# Designing a minibinder against a pyridoxamine 5'-phosphate oxidase family protein

The target is a bacterial pyridoxamine 5'-phosphate oxidase family protein.

Target sequence: MVALPPEVVELIKDKGTLKLLATTDEHGNPHAVVKGSLTVLDDGHLAYRETLESSQTNSNLLRSIWFDKKVAVTIVGANRESYQIKGKPYRYVINGSLYKEFYLAARERGGPDSELAGVWLIAPEEVRTQSSKARKEEEERKHPHVRHYDRAVYLSREQSPR

Starting minibinder: DIIEKIDEAISALSNAFDELEDADDSDGNEKLFKFFEGLIRLLRLFRKMEYEGGDSKLVKRIRKIIKKIIKKISPKMLKKIKKKLGVVIDPD

Predicted structure:
Amino acid sequence: MVALPPEVVELIKDKGTLKLLATTDEHGNPHAVVKGSLTVLDDGHLAYRETLESSQTNSNLLRSIWFDKKVAVTIVGANRESYQIKGKPYRYVINGSLYKEFYLAARERGGPDSELAGVWLIAPEEVRTQSSKARKEEEERKHPHVRHYDRAVYLSREQSPR
Amino acid sequence: DIIEKIDEAISALSNAFDELEDADDSDGNEKLFKFFEGLIRLLRLFRKMEYEGGDSKLVKRIRKIIKKIIKKISPKMLKKIKKKLGVVIDPD
């Protein structure tokens, strides 16, 4: 488990941030959906409240936690700040004090018909910026020839490779 | 209706356990996963009864069934299940 940078934590907690969880099924098929309830706990785990017991996301997470498979979270802030967090389902909380806290909060806000299947905890393992500007700058720094090669090869270097 | 769902969950869990006992070493982890799914489903239904004021006699009966099933699991397998759940699974 890696610590999330403070700027990533702040972005996750911002109400305007779009949060998307990507999982895979038993055949490796991707499933990616917006999860507005996704947050980060004080101990650094991502927390996702699953309301639907039969959802594809929940089925994928159950399989992923058992077989130690990775998931990905993409967050996009209002100022186009973006990160991808890769990690693993760490725990599925279906009772106890943490579950009860979320359950009572859900019923207080949504009334007696509100349900909570459980709370998924996800342990971050890798964080990468996804902002276009930062990624272009990193590519030019790490691989200074790639973009210039494509243009140069297309215009001139293709006929004179050395 | 909750009673029917609980009976279905108990039957599914019992079937998953029987398949686990019949599994060879190559299939054991997949069959243990099926048992894991069945256990989670039963625990969710039990939790729903506890939080929504279910029949106390039915709750006690289901707890006893869960205890019986959990005692049949090897200590190694039970440790793996407890590690993945954010819940204490006690026989009490």

All structures and binding effects described here are computed predictions, and none has been measured.

## Binder helix 2 against the target's Trp66

Relative to the starting design, the first parent sequence, F33L/L85F makes predicted binding deteriorate sharply. In the parent, binder Phe33 rests against target Leu62, Arg63, Trp66 and Phe67, while binder Leu85 only grazes target Arg91 and Tyr92. The mutant cannot be placed reliably on the target. Leucine may cover Phe33's broad patch poorly, though either substitution could contribute.

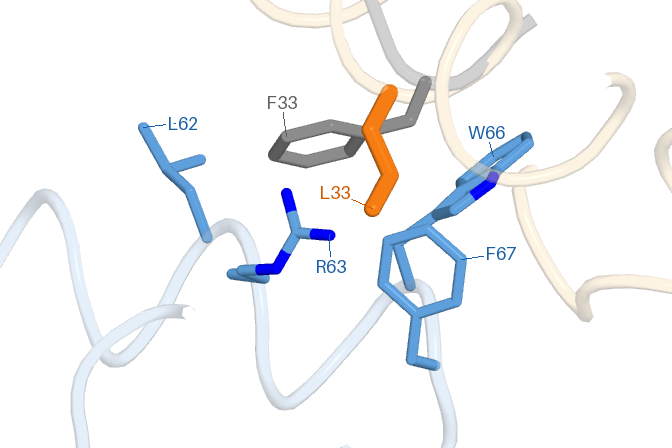
F33L is overlaid on the parent's pose near target Leu62, Arg63, Trp66 and Phe67, with the old side chain gray, the new one orange and target residues blue. Each close-up shows one of several predicted models, with close polar atoms joined by dashes; the text counts only contacts that most of the models share.

Introduced into the binder, F33Y/F36R severely compromises predicted affinity. Binder Phe36 normally lies against target Ile65 and Trp66. The substitutions bring a hydroxyl and a positive charge to a largely nonpolar surface, where shedding their water is probably costly. Again, no dependable pose emerges.

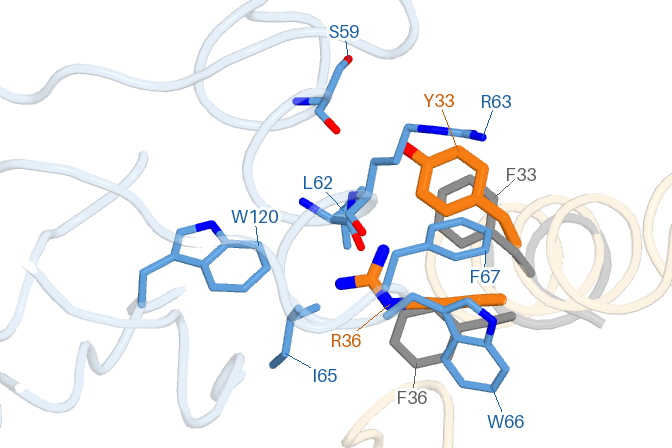
F33Y/F36R is overlaid on the parent's pose near target Leu62, Arg63, Ile65, Trp66 and Phe67.

The predicted effect of F33W/K80R on binding is detrimental. Binder Trp33 keeps phenylalanine's partners, and binder Arg80 leans on target Trp66 as lysine does. However, the backbone hydrogen bond between binder Lys84 and target Tyr92 disappears, so the larger ring may be nudging the binder aside.

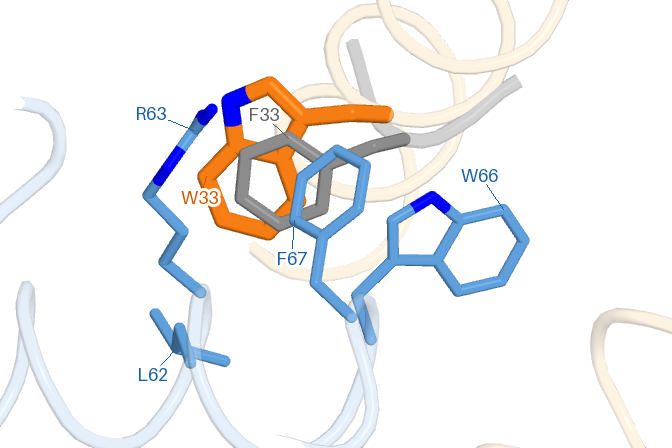
F33W is shown with target Leu62, Arg63, Trp66 and Phe67.

## The target's Tyr99 helix and Trp66 patch

With Y51I/I89A, the predicted affinity for the target rises. Binder Ile51 retains tyrosine's contacts with target Tyr99 and Tyr103 and adds Lys100, suggesting that a compact, branched side chain fits this helix well. Binder Ala89 brushes target Tyr92 and Asn95, where isoleucine has no lasting contact. The pose also shifts, pairing binder Lys34 with target Glu26, so the credit cannot be assigned to one substitution. This mutant becomes the parent sequence.

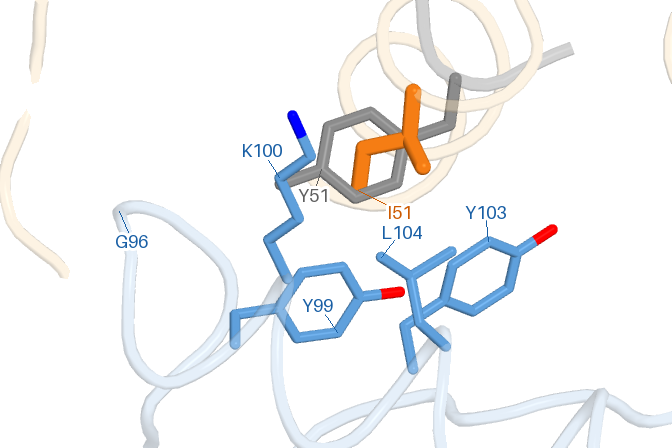
Y51I is shown with target Tyr99, Lys100, Tyr103 and Leu104.

The F33L/K84L mutant, set against the new parent, is predicted to be a much weaker binder. Besides shrinking Phe33, it removes binder Lys84, which hydrogen-bonds to the backbone of target Ile65 and lies against Trp66. A leucine side chain cannot donate that bond. The model finds no trustworthy arrangement of the complex.

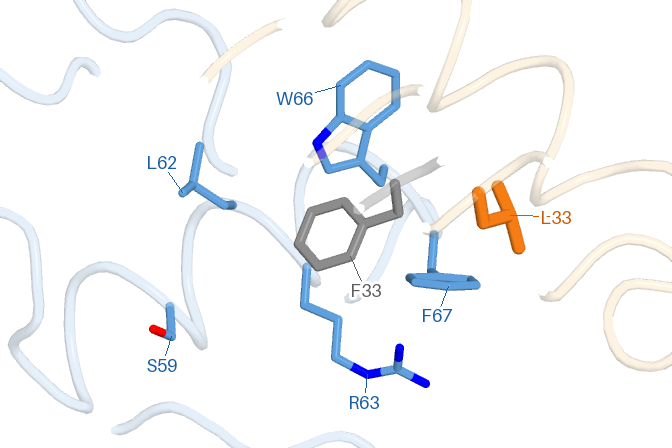
F33L is shown with target Ser59, Leu62, Arg63, Trp66 and Phe67.

For F33L/D90S, modelled binding also deteriorates greatly. In the parent, binder Asp90 sits in a loop, touching target Asn95 and making a backbone hydrogen bond to it. The mutant's pose is too uncertain to interpret, but the recurrence of F33L with different partners casts suspicion on losing the ring.

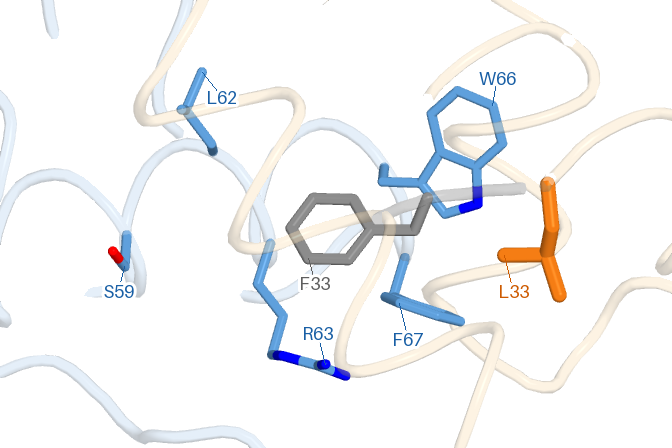
F33L is overlaid on the parent's pose near target Ser59, Leu62, Arg63, Trp66 and Phe67.

Once introduced, F33Q/K34E gives a computed affinity that is badly compromised. Binder Lys34 forms a salt bridge with target Glu26 while sitting near the like-charged target Arg63, so glutamate would reverse both relationships. Glutamine, meanwhile, is a polar stand-in for Phe33 and probably suits its nonpolar neighbors poorly. No reliable pose is available to separate these effects.

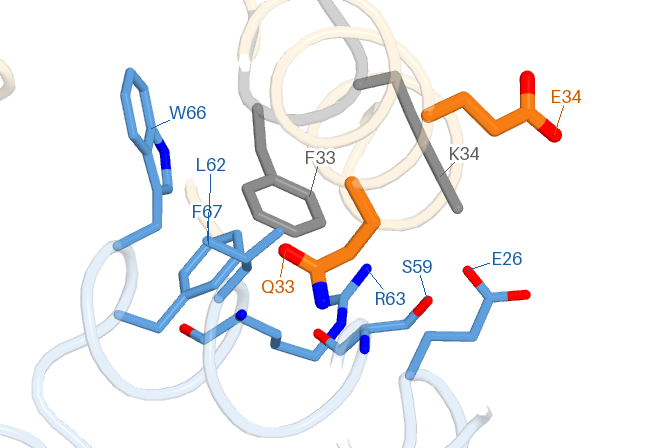
F33Q/K34E is overlaid on the parent's pose near target Glu26, Leu62, Arg63, Trp66 and Phe67.

The effect of N29Q/F33L on predicted binding is unfavorable. This time the leucine's contacts can be read: it touches target Arg63 and Trp66 but misses Leu62 and Phe67. Binder Gln29 keeps asparagine's hydrogen bond to Trp66, adds a backbone one and reaches Phe67. That partial compensation may explain why this decline is milder than in the other F33L mutants.

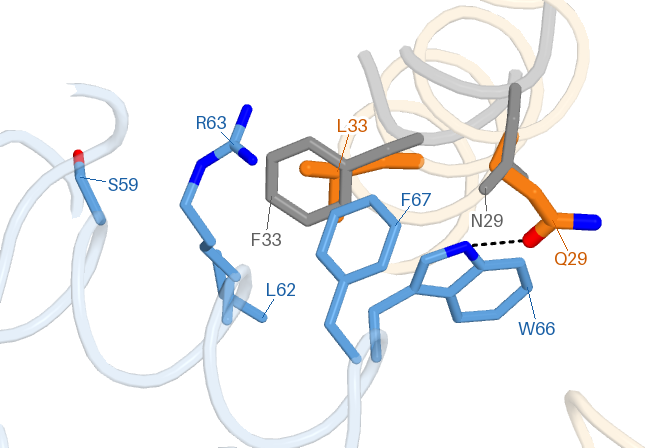
N29Q/F33L is shown with target Leu62, Arg63, Trp66 and Phe67.

With N29L/I51W, computed affinity falls. Binder Leu29 can hydrogen-bond to target Trp66 only through its backbone. Binder Trp51 meets the same target residues as isoleucine, Tyr99, Lys100 and Tyr103, but the adjacent salt bridge from binder Glu52 to target Arg107 is lost. The extra bulk may hold this end of the helix away.

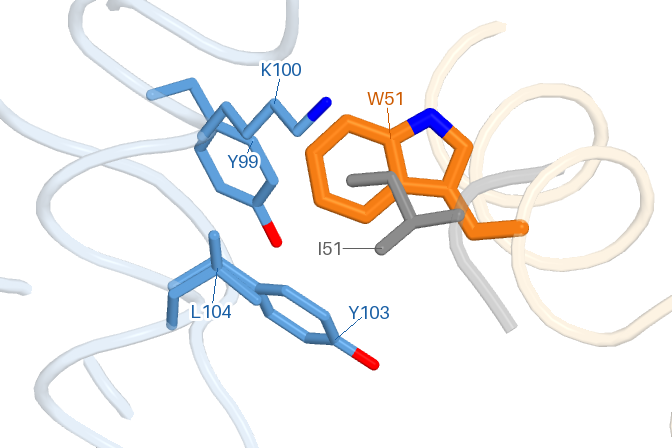
I51W is shown with target Tyr99, Lys100, Tyr103 and Leu104.

## The stretch from target Leu62 to Ile94 and its polar rim

The L32E/I40V mutant is predicted to bind much more strongly than the parent. Binder Glu32 still lies against target Trp66, presumably through its methylene groups, and binder Val40 still touches target Leu62 and Tyr92. What changes is the pose: binder Phe36, Leu43 and Met77 now reach target Ile65, Ile94 and Trp66, respectively, while the bridge from binder Lys34 to target Glu26 opens. The smaller valine may let the helix settle more snugly, although neither substitution is tested alone. Both pass into the new parent sequence.

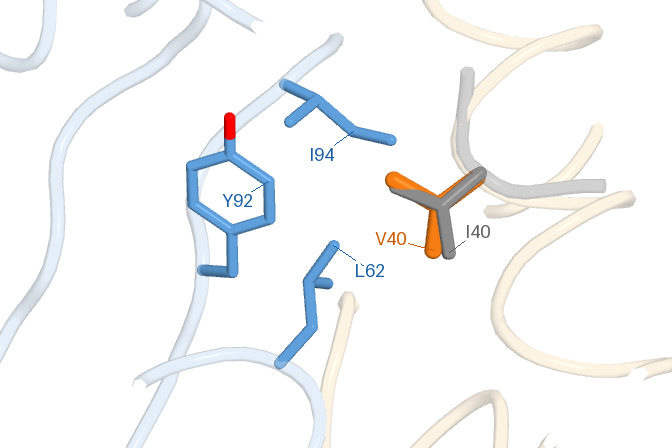
I40V is shown with target Leu62, Tyr92 and Ile94.

Relative to this parent, F36A/L85F makes predicted binding deteriorate. Binder Ala36 keeps target Trp66 but gives up Leu62 and Ile65. Binder Phe85 reaches all of these, whereas leucine rests on target Tyr92. Filling the vacancy from helix 4 appears insufficient, perhaps because binder Val40 and Leu43 also lose target Leu62 and Ile94, respectively.

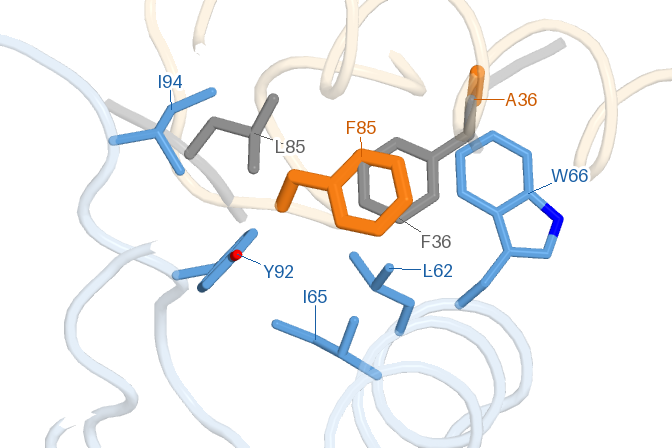
F36A/L85F is shown with target Leu62, Ile65, Trp66, Tyr92 and Ile94.

Introducing N29Q/K48Q compromises the expected affinity. Binder residue 29 only skims target Trp66 and Phe67, before and after, and binder Gln48 gives up lysine's faint contact with target Tyr103 and Glu115. These small changes explain little. Elsewhere, binder Lys80 and Lys84 lose hydrogen bonds to the backbone of target Trp66 and Tyr92, which may matter more.

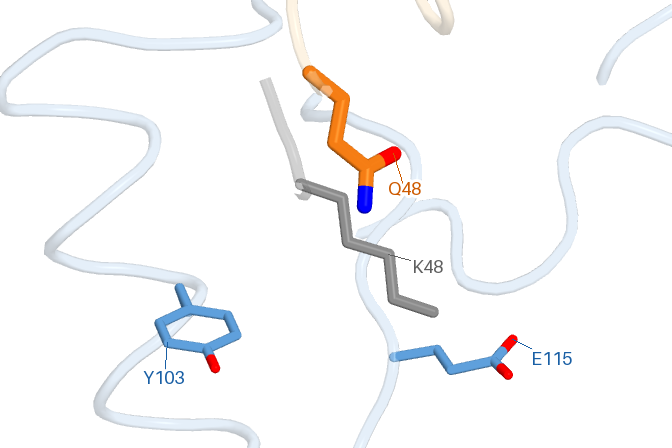
K48Q is shown with target Tyr103 and Glu115.

The computed effect of L43H/R44N on binding is detrimental. Binder His43 loses leucine's contact with target Ile94. Binder Asn44, short and neutral, touches target Tyr92 instead of reaching Ala117 and forming arginine's salt bridge with Glu53. The pose shifts, and binder Arg41 also loses its bridge to Glu53. A new bridge from binder Lys48 to that glutamate apparently does not make up the difference.

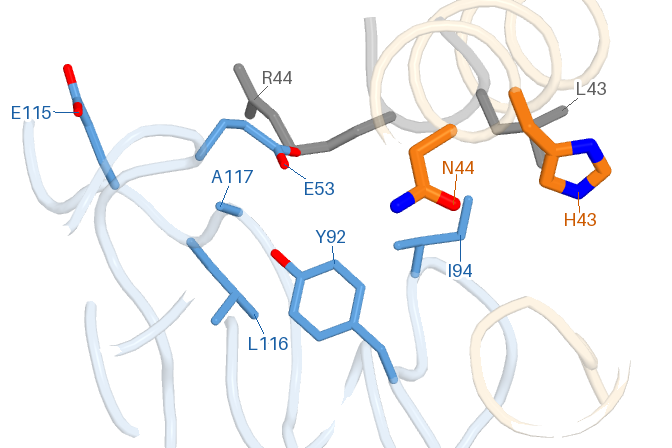
L43H/R44N is shown with target Glu53, Tyr92, Ile94 and Ala117.

## The end of binder helix 2 and the flanking surfaces

With K48Q/E52L, predicted affinity rises. Binder Gln48 now hydrogen-bonds to target Tyr99 and lies against Tyr99 and Tyr103. Binder Leu52 trades glutamate's hydrogen bond to Tyr103 and salt bridge to target Arg107 for nonpolar contact with both. Exposed salt bridges often contribute little, so covering these side chains may be worth more. Since K48Q makes no such contacts when paired with N29Q, its value seems to depend on context. This mutant becomes the parent sequence.

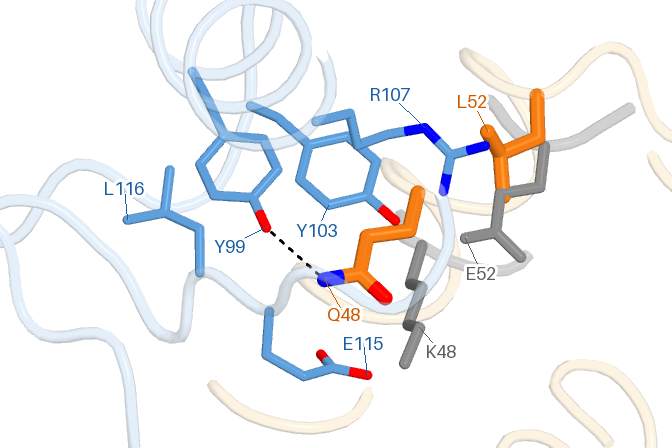
K48Q/E52L is shown with target Tyr99, Tyr103, Arg107 and Glu115.

Set against that parent, the L45K/D92S mutant is a weaker binder in the predictions. Binder Lys45 forms salt bridges with target Glu53 and Glu115, where leucine makes no stable contact, and binder residue 92 stays off the target in both forms. The contacts do not explain the decline, a reminder that added charge pairs guarantee nothing.

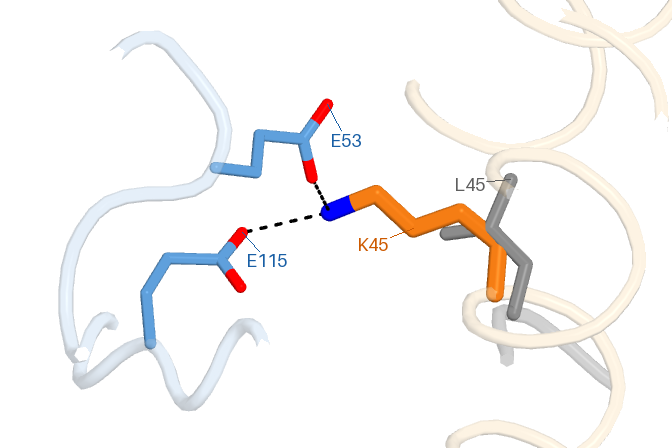
L45K is shown with target Glu53 and Glu115.

For K83E/L85F, modelled binding deteriorates. Binder residue 83 only brushes target Tyr90 and Arg91, whichever charge it carries. Binder Phe85 loses leucine's contact with target Ile94 and merely grazes Arg91 and Tyr92. Next door, binder Lys84 loses its salt bridge to target Asp68 and its backbone bond to Tyr92, suggesting that the end of helix 4 is unsettled.

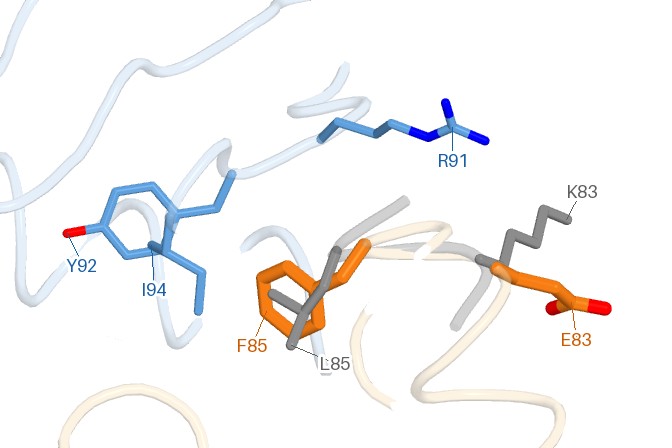
K83E/L85F is shown with target Arg91, Tyr92 and Ile94.

Introduced into the binder, F36A/R63K compromises predicted affinity. The binder's own residue 63, on helix 3, makes no lasting target contact as arginine or lysine, so F36A is the likelier cause. Alanine keeps target Trp66 but loses Ile65. As in the earlier F36A mutant, binder Glu32, Val40 and Leu43 also lose contacts, implying that the ring helps seat the whole helix.

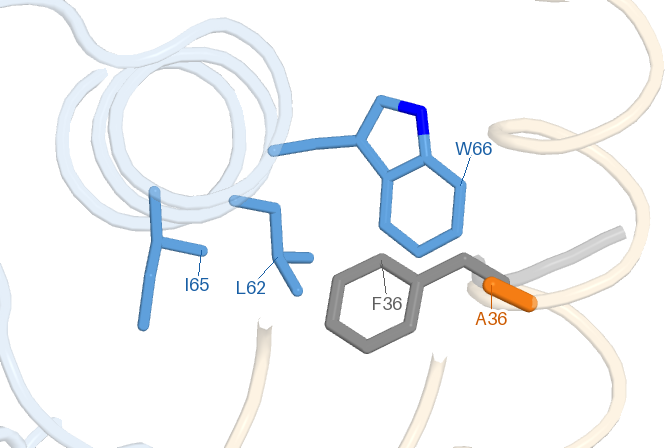
F36A is shown with target Leu62, Ile65 and Trp66.

## The whole interface

The best design carries L32E/I40V/K48Q/Y51I/E52L/I89A. It is predicted to bind far better than the starting minibinder, and its interface is modelled with confidence.

Final sequence: DIIEKIDEAISALSNAFDELEDADDSDGNEKEFKFFEGLVRLLRLFRQMEILGGDSKLVKRIRKIIKKIIKKISPKMLKKIKKKLGVVADPD

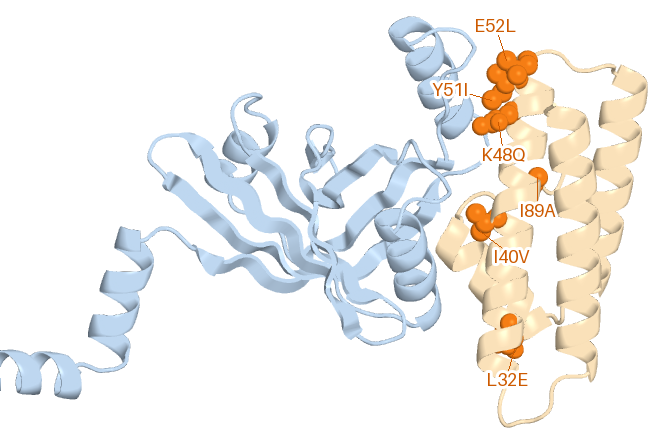
The final complex shows the target in pale blue and the binder in pale orange, with side chains that differ from the start as orange spheres.

The predictions favor phenylalanine at binder positions 33 and 36, covering the target patch of Leu62, Arg63, Ile65, Trp66 and Phe67. Every mutant that replaces either ring fares worse, although each also carries another substitution. Binder Glu32, Met77, Lys80 and Ile81 help surround Trp66.

Further along, they favor modest aliphatic side chains: binder Val40 against target Leu62, Tyr92 and Ile94, and binder Leu43 and Leu85 against Ile94. The target helix bearing Tyr99, Tyr103 and Arg107 appears best served by neutral Gln48 and aliphatic Ile51 and Leu52 on the binder.

The favored design also keeps several polar anchors. Binder Glu30 pairs with target Arg63, and binder Arg41 and Arg44 with target Glu53. Binder Arg47 hydrogen-bonds to the backbone of target Gly96, while binder Lys84 engages target Ile65, Asp68 and Tyr92.

The predictions argue against shrinking or adding polarity to the central phenylalanines, placing bulkier rings at binder positions 33, 51 or 85, and giving up Leu43 and Arg44 together. On this target, close nonpolar coverage appears to be more dependable than extra salt bridges at the rim.